Editing a nanobody against a BON domain-containing protein

Target, a BON domain-containing protein from Bacteria: MDQSNDPADVEMTRKIRDAITSSEGLSVNARNVKVITQGGSVVLRGPVESEQEKQTIESIARNAAGGGRVDNQLEVAPGT
Starting nanobody, numbered sequentially along the chain: EVQLVESGGGLVQAGGSLRLSCVASGIDVSKNLLAWYRQPPGNERDWVATIVGRVTMYADSVKGRFTVSRDNAKNTLYLQMNSLEPEDTATYYCWDHNNNIWGQGTLVTVSS

Predicted starting complex, target first:
């Protein structure tokens, strides 16, 4: 899924990014995950450090998407 | 221990306003992902609003009518509800995502 140029989708991506960067305690990987929005749907990609980080980002995306689909492709990859 | 206590619910006529409070202890409301949910009679708990950092998000059904905010000095989360409709009748809960802790809820009844 490619990032849509629809203003509503662009705004959704921006809102999700802002919320992720505003969340204290997220790892650098979690702060750098890819957020892609199209037609009110969200795809999340990239590594995170824990299942809790994965769930935090999913919650943010679901809240921003309202009733839209959230495809959580985040991968828990514990860092060293 | 982490504890959330909601207050401010009550009976209000359609078109009216209420402000709900959620006083937190054991957490710092400025740091956590906090949310309001509501459970209409006989239904599942529905998401209403979320605040994380400076970012607020709202369910479509309340957008433009409800405002979530917090007072860090009082460690309190607020939900300002305007232009209330009978469909807003529910028990309202605050939720701390980080600890997965719920308050006990405060009942809001909106009469037509």
């Amino acid at each position: 899924m490619d990032q849509s140029n629809d203003p509503a989708d662009v705004e959704m991506t921006r809102k999700i990014r802002d919320a992720i960067t505003s969340s204290e305690g997220l790892s650098v990987n979690a702060r750098n995950v890819k957020v892609i929005t199209q037609g009110g749907s969200v795809v999340l990609r990239g590594p995170v450090e824990s299942e809790q980080e994965k769930q935090t980002i999913e919650s943010i995306a679901r809240n921003a998407a309202g009733g839209g689909r959230v495809d959580n492709q985040l991968e828990v990859a514990p860092g060293t | 221990e982490v504890q959330l206590v909601e207050s401010g619910g009550g009976l209000v006529q359609a078109g009216g306003s209420l402000r709900l409070s959620c006083v937190a202890s054991g957490i710092d409301v400025s740091k956590n992902l906090l949310a309001w949910y509501r459970q209409p009679p006989g239904n599942e708990r529905d998401w209403v609003a979320t605040i994380v950092g400076r970012v607020t998000m709202y369910a479509d059904s309340v957008k433009g009518r409800f405002t979530v905010s917090r007072d860090n000095a009082k460690n309190t989360l607020y939900l300002q509800m305007n232009s209330l409709e009978p469909e807003d009748t529910a028990t309202y809960y605050c939720w701390d995502h980080n600890n997965n802790i719920w308050g006990q809820g405060t009942l809001v009844t909106v009469s037509s």
The structures and binding outcomes described here all come from computer models; none of them was measured.

1. The first design joined two edits in CDR2, T50K + M57T. In the starting nanobody, the binder's Thr50 hydrogen-bonded to the target's Asn63, while its Met57 packed against the target's Lys15, Asn63 and Ala64. The design scored far below the reference, which stayed the starting nanobody. The model reached no trustworthy placement, so no new contacts can be read. One possible reason is that threonine offers less greasy surface than methionine, but the pair was not separated.

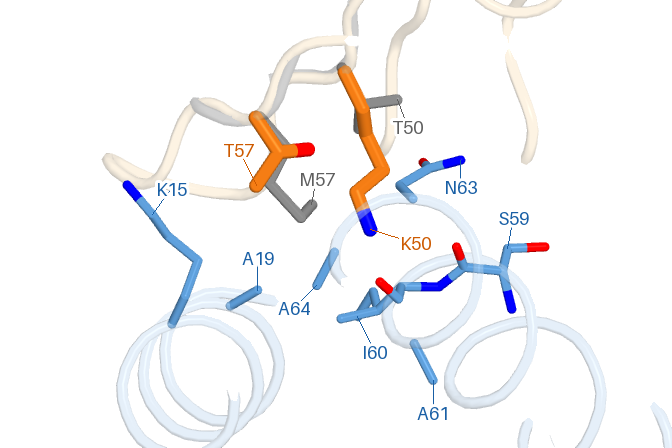
Edits T50K + M57T laid onto the earlier design's pose, with old side chains in gray, new ones in orange and target residues, including Lys15, Asn63 and Ala64, in blue. The close-ups each come from a single predicted structure, whose polar contacts are dashed; the discussion ignores those that don't recur across predictions.

2. Next came D28I in CDR1, which swapped an acidic side chain for a greasy one. The binder's Asp28 had no steady contact with the target. This design scored above the reference and replaced it, so Ile28 was carried forward. Ile28 made no steady contact either; the changes lay elsewhere. The binder's Arg54 now packed on the target's Asp18 and formed a backbone hydrogen bond to Ser22. Val52 moved from Ala19 and Ser23 to Ile60, and Leu33 lost its packing on Ile60. These shifts do not show how the edit caused the gain.

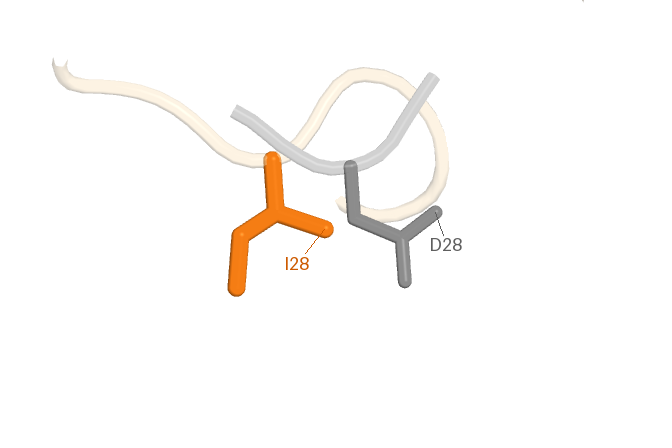
Edit D28I, with no target residue close enough to be drawn.

3. L33I + R54D paired a CDR1 edit with a CDR2 edit. In the reference, the binder's Leu33 only grazed the target's Thr56, Ser59 and Ile60. Arg54 did more: it packed on Asp18 and Ser22, formed a salt bridge with Asp18 and made a backbone hydrogen bond to Ser22. By the score, the design was far inferior, and the reference was kept. No dependable pose emerged. Aspartate at 54 would set a negative charge near the target's negative Asp18, a likely handicap, although L33I may have contributed.

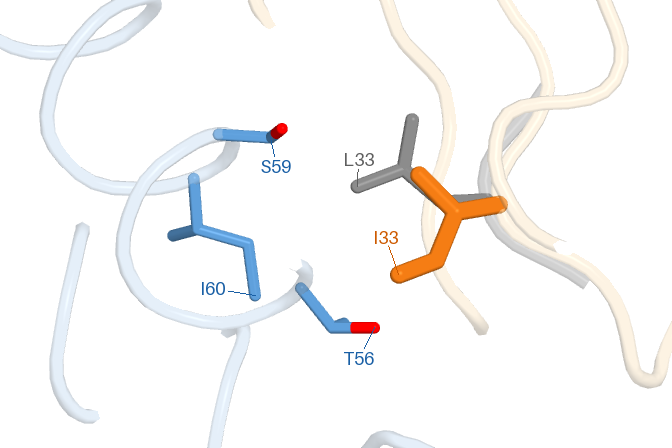
Edit L33I laid onto the earlier design's pose, near the target's Thr56, Ser59 and Ile60.

4. L33H was then tried alone, putting a polar ring in place of the binder's Leu33, which still made only light contact with the target's Thr56, Ser59 and Ile60. The result scored far below the reference, which did not change. The model could not place the complex with confidence, and the contacts do not explain why.

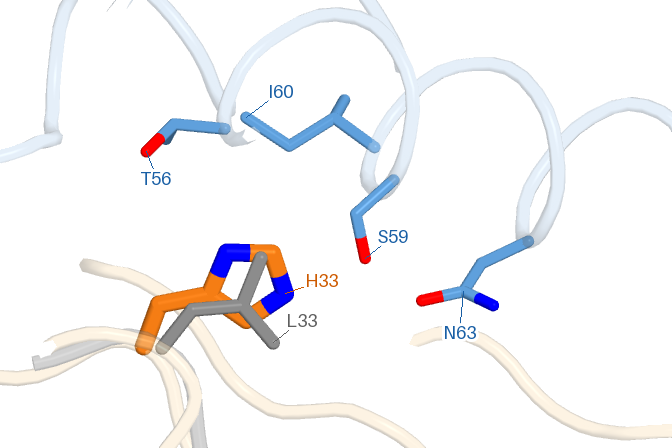
Edit L33H, with the target's Thr56, Ser59, Ile60 and Asn63.

5. R54F replaced the binder's charged Arg54 with an aromatic residue. Arg54 held the salt bridge to the target's Asp18, packed on Asp18 and Ser22, and bonded to Ser22 through its backbone. Again the design was far inferior by the score, and the reference stood. Its pose was too uncertain to interpret. Phenylalanine has no charge with which to pair with Asp18, which probably counted against it.

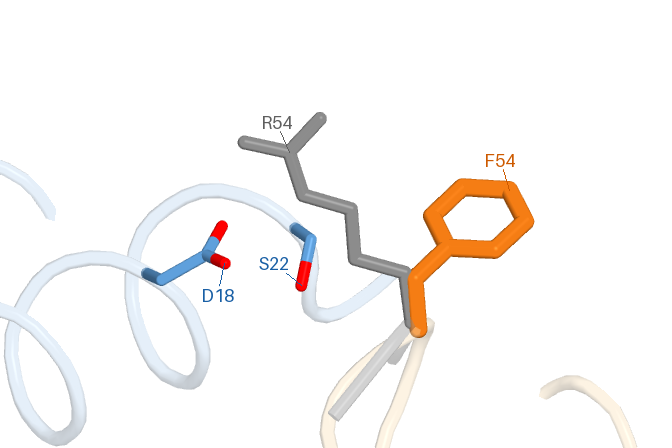
Edit R54F laid onto the earlier design's pose, beside the target's Asp18 and Ser22.

6. T50L returned to the start of CDR2, where the binder's Thr50 hydrogen-bonded to the target's Asn63. Leucine is larger and wholly greasy. The design scored far below the reference, which remained in place, and no reliable interface was modelled. The likely reason is that leucine's side chain cannot form a hydrogen bond to Asn63.

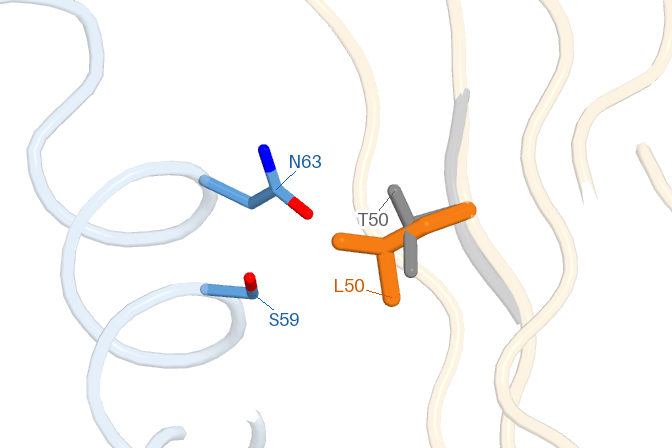
Edit T50L laid onto the earlier design's pose, near the target's Ser59 and Asn63.

7. V55F + M57F placed two aromatic rings in CDR2. The binder's Val55 packed on the target's Lys15, Asp18 and Ala19; its Met57 packed on Lys15, Ile60, Asn63 and Ala64. The score put this design far below the reference, so neither edit was kept. The model did not commit to a pose. Phenylalanine is much bulkier than valine, so crowding at 55 is one possibility, but this pair alone cannot show which edit did the harm.

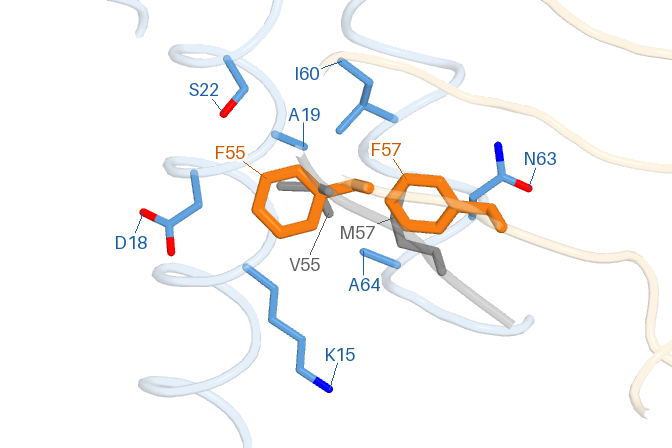
Edits V55F + M57F, with target residues including Lys15, Asp18, Ala19, Ile60 and Asn63.

8. V55D tested a small acidic side chain at the same spot, where the binder's Val55 packed on the target's Lys15, Asp18 and Ala19. It was far inferior to the reference by the score and was dropped. No firm placement resulted. A charge suits Ala19 poorly and would be repelled by Asp18, which may outweigh any attraction to Lys15.

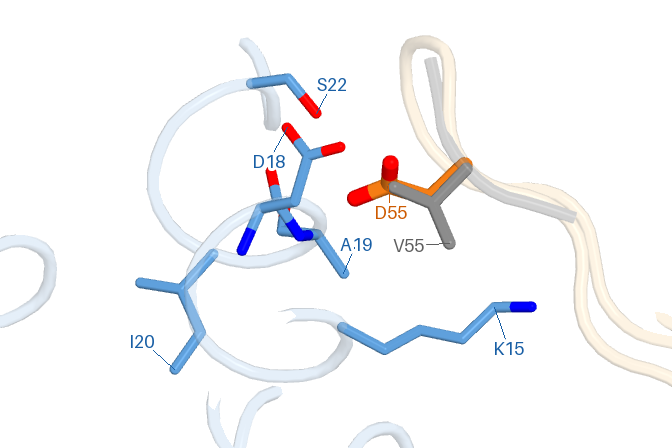
Edit V55D laid onto the earlier design's pose, with target residues including Lys15, Asp18 and Ala19.

9. L33W + R54S enlarged one side chain and shortened another. The binder's Leu33 lightly touched the target's Thr56, Ser59 and Ile60, while Arg54 had its salt bridge to Asp18 and its contacts with Ser22. Scoring far below, the design left the reference unchanged, and its binding mode stayed unresolved. Serine is uncharged and cannot replace the salt bridge, a plausible cost, though the effect of tryptophan was not isolated.

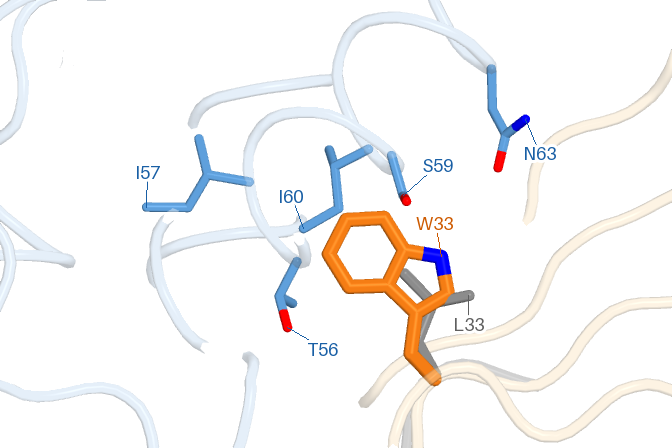
Edit L33W laid onto the earlier design's pose, near target residues including Thr56, Ser59 and Ile60.

10. T50G + T56S trimmed two CDR2 threonines. The binder's Thr50 hydrogen-bonded to the target's Asn63, and its Thr56 made slight contact with Lys15. The outcome was far inferior by the score, and the reference carried on. The modelled pose could not be trusted. Glycine has no side chain to bond with Asn63, which may be the larger loss, but the two edits were not tried apart.

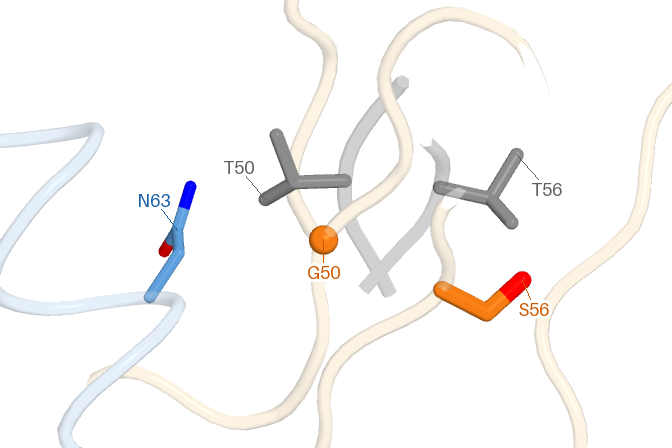
Edits T50G + T56S, with the target's Asn63.

11. V55L kept position 55 greasy but made it slightly larger. The binder's Val55 packed on the target's Lys15, Asp18 and Ala19. Even this modest edit scored far below the reference, which was retained. The model offered no confident arrangement. Since leucine shares valine's greasy character, its extra size is the likelier problem.

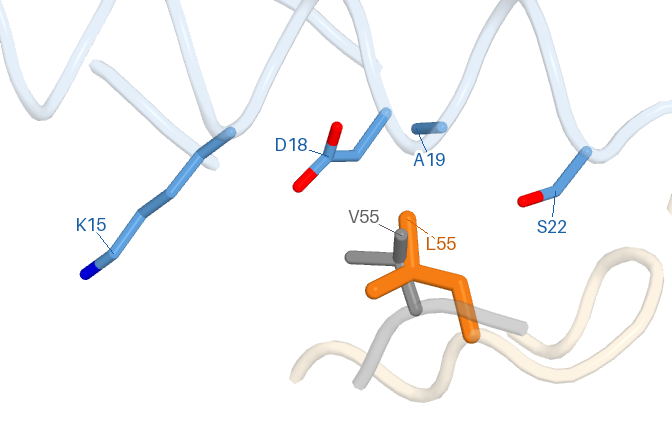
Edit V55L, with the target's Lys15, Asp18, Ala19 and Ser22.

12. L33E + V52S made two greasy positions polar. The binder's Leu33 brushed the target's Thr56, Ser59 and Ile60, and its Val52 packed on Ile60. By the score the design was far inferior, and neither edit was adopted. No settled interface came out of the model. Glutamate's charge and serine's polarity both suit greasy Ile60 poorly, which may explain the drop without dividing the blame.

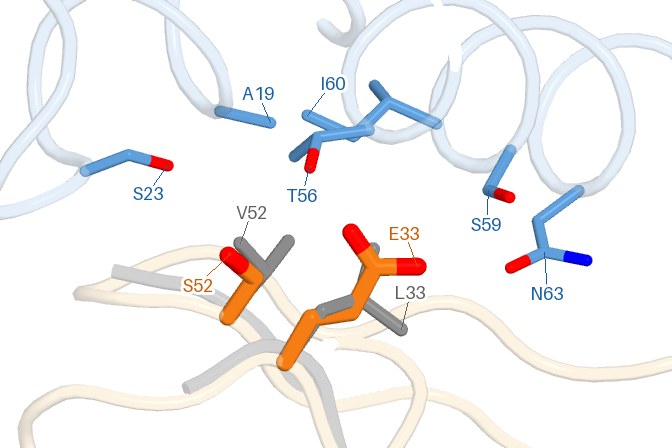
Edits L33E + V52S laid onto the earlier design's pose, with target residues including Ala19, Thr56, Ser59 and Ile60.

13. T50S + R54G changed both polar anchors of CDR2. The binder's Thr50 hydrogen-bonded to the target's Asn63; its Arg54 formed the salt bridge to Asp18 and the backbone bond to Ser22. The design landed far below the reference, which held its place, with no pose firm enough to read. Serine can still form a hydrogen bond, whereas glycine cannot form a salt bridge, so R54G is the easier edit to suspect. It was not tested alone.

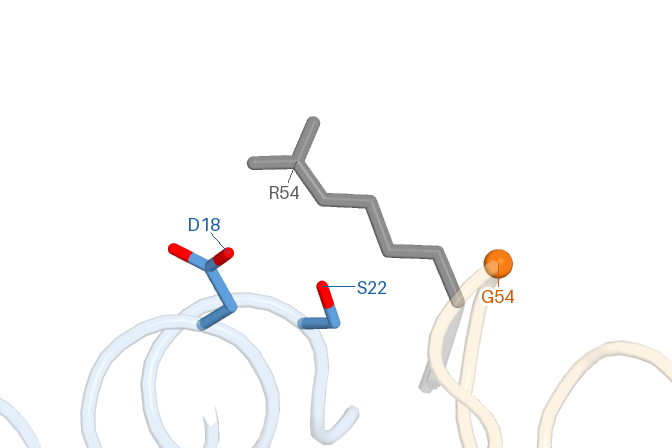
Edit R54G, with the target's Asp18 and Ser22.

14. G53Y put a large aromatic side chain where the binder's Gly53 had none. Gly53 lay lightly against the target's Ser22 and Ser23. This design too was far inferior by the score, and the reference persisted. The complex was not placed with confidence. Tyrosine's bulk may have been too much for a spot occupied by the smallest residue.

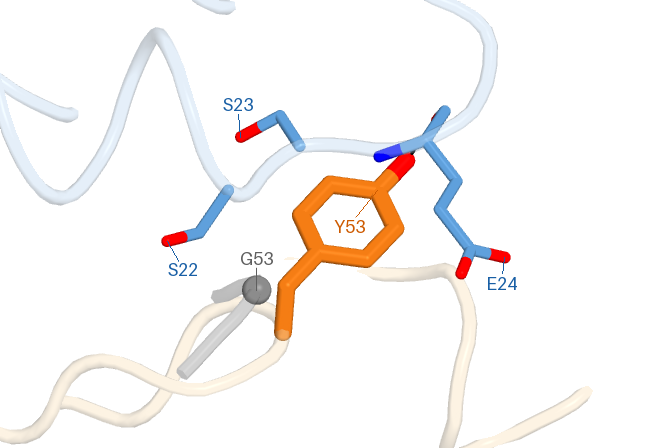
Edit G53Y, with the target's Ser22, Ser23 and Glu24.

15. V29I + M57F combined a CDR1 edit with a CDR2 edit seen earlier beside V55F. The binder's Val29 had no steady target contact; its Met57 packed on the target's Lys15, Ile60, Asn63 and Ala64. The design scored above the reference and became the new one, carrying both edits with Ile28. Phe57 kept all of Met57's contacts and added Ala19, and the binder's Thr50 now also packed on Asn63. His97 lost a hydrogen bond to the backbone of the target's Thr56. Phenylalanine's broad greasy ring probably helped, but Ile29, which touched nothing steadily, cannot be ruled out.

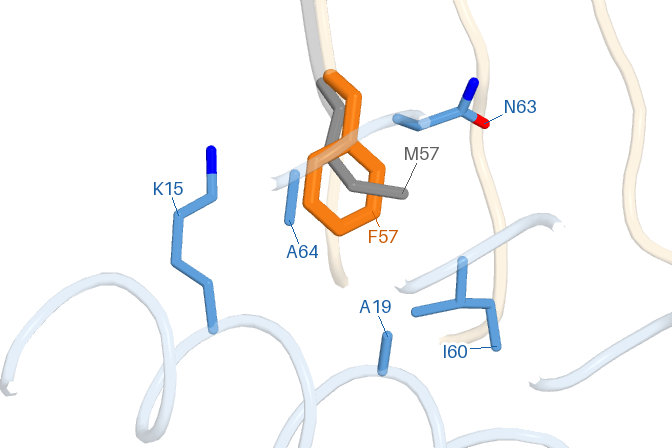
Edit M57F, with the target's Lys15, Ala19, Ile60, Asn63 and Ala64.

16. N32S + L33H edited neighbors in CDR1. The binder's Asn32 had no steady target contact, and its Leu33 only skimmed the target's Thr56, Ser59 and Ile60. By the score this design was superior, so it became the reference and both edits were carried forward. His33 packed on Ile60. Val52 left Ile60 for Ala19 and Ser22, and Arg54 lost its packing and salt bridge with Asp18. L33H had failed alone in an earlier background, so its success here may depend on Ser32, on the edits gained since, or on both.

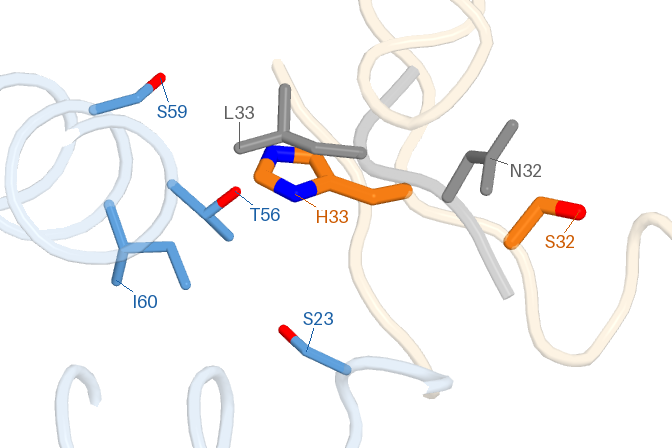
Edits N32S + L33H, with the target's Ser23, Thr56, Ser59 and Ile60.

17. H33F exchanged the new histidine, which packed on the target's Ile60, for a greasier ring. The design scored below the reference, by a plain rather than a large margin, and His33 was kept. Phe33 in fact packed on more of the target: Thr56, Ser59 and Ile60. The binder's His97 moved its hydrogen bond from Thr56 to Ser59. The contacts do not account for the lower score; more packing was simply not better here.

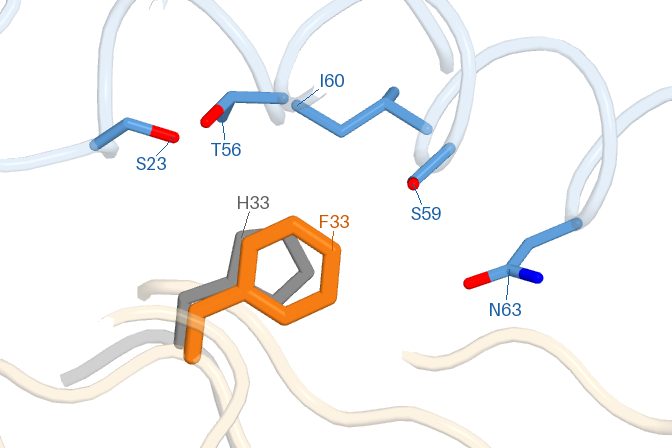
Edit H33F, with target residues including Thr56, Ser59 and Ile60.

18. T50K + G53N came last, both in CDR2. The binder's Thr50 hydrogen-bonded to the target's Asn63, and Gly53 lightly met Ser22. The design was far inferior by the score, so the reference was final. Its pose remained uncertain. Lysine is much longer than threonine and charged, a likely poor fit beside Asn63, though G53N may share the blame.

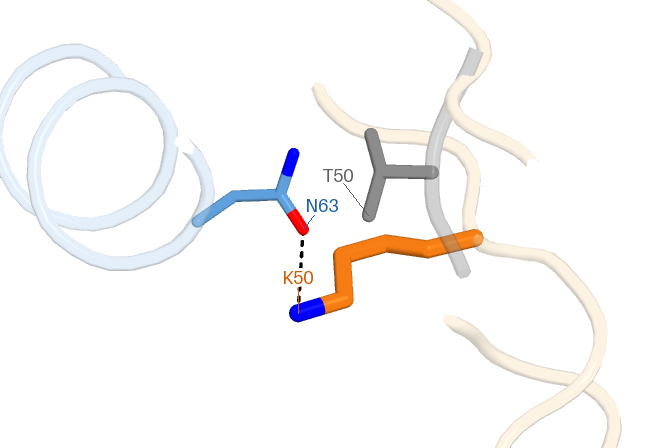
Edit T50K, with the target's Asn63.

The best design overall was therefore the one from trial 16, with D28I, V29I, N32S, L33H and M57F. It scored far above the starting nanobody, and its modelled interface was confident.

Best design: EVQLVESGGGLVQAGGSLRLSCVASGIIISKSHLAWYRQPPGNERDWVATIVGRVTFYADSVKGRFTVSRDNAKNTLYLQMNSLEPEDTATYYCWDHNNNIWGQGTLVTVSS

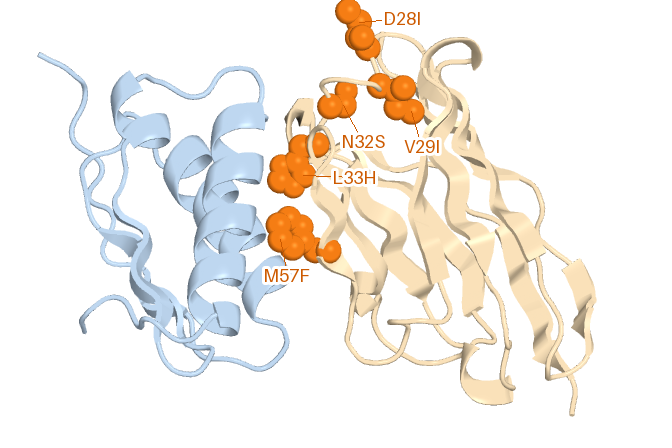
The whole final complex, with the target in pale blue, the binder in pale orange and the side chains that differ from the start as orange spheres.

For this target, the predictions favor a CDR2 that fits closely against the helices. Position 50 should stay threonine, hydrogen-bonded to the target's Asn63: leucine failed alone, and lysine, glycine and serine failed in pairs. Position 55 wants a small greasy side chain against Lys15, Asp18 and Ala19; leucine and aspartate each failed alone. Position 57 wants a broad greasy one, and phenylalanine served well once Val55 was left intact.

Glycine is the safer choice at 53, since tyrosine failed alone and asparagine failed beside T50K. Valine at 52 is favored more tentatively, because serine was tried only with L33E. Arginine at 54 is also worth keeping, yet its salt bridge to Asp18 is absent from the best design, so its role is unsettled.

In CDR1, histidine at 33 packs on Ile60 and is favored alongside Ser32, but not in every background. Isoleucine at 28 helped without touching the target, a reminder that contacts do not explain every predicted gain. Above all, avoid added bulk at 53 and 55, and avoid losing the hydrogen bond from position 50.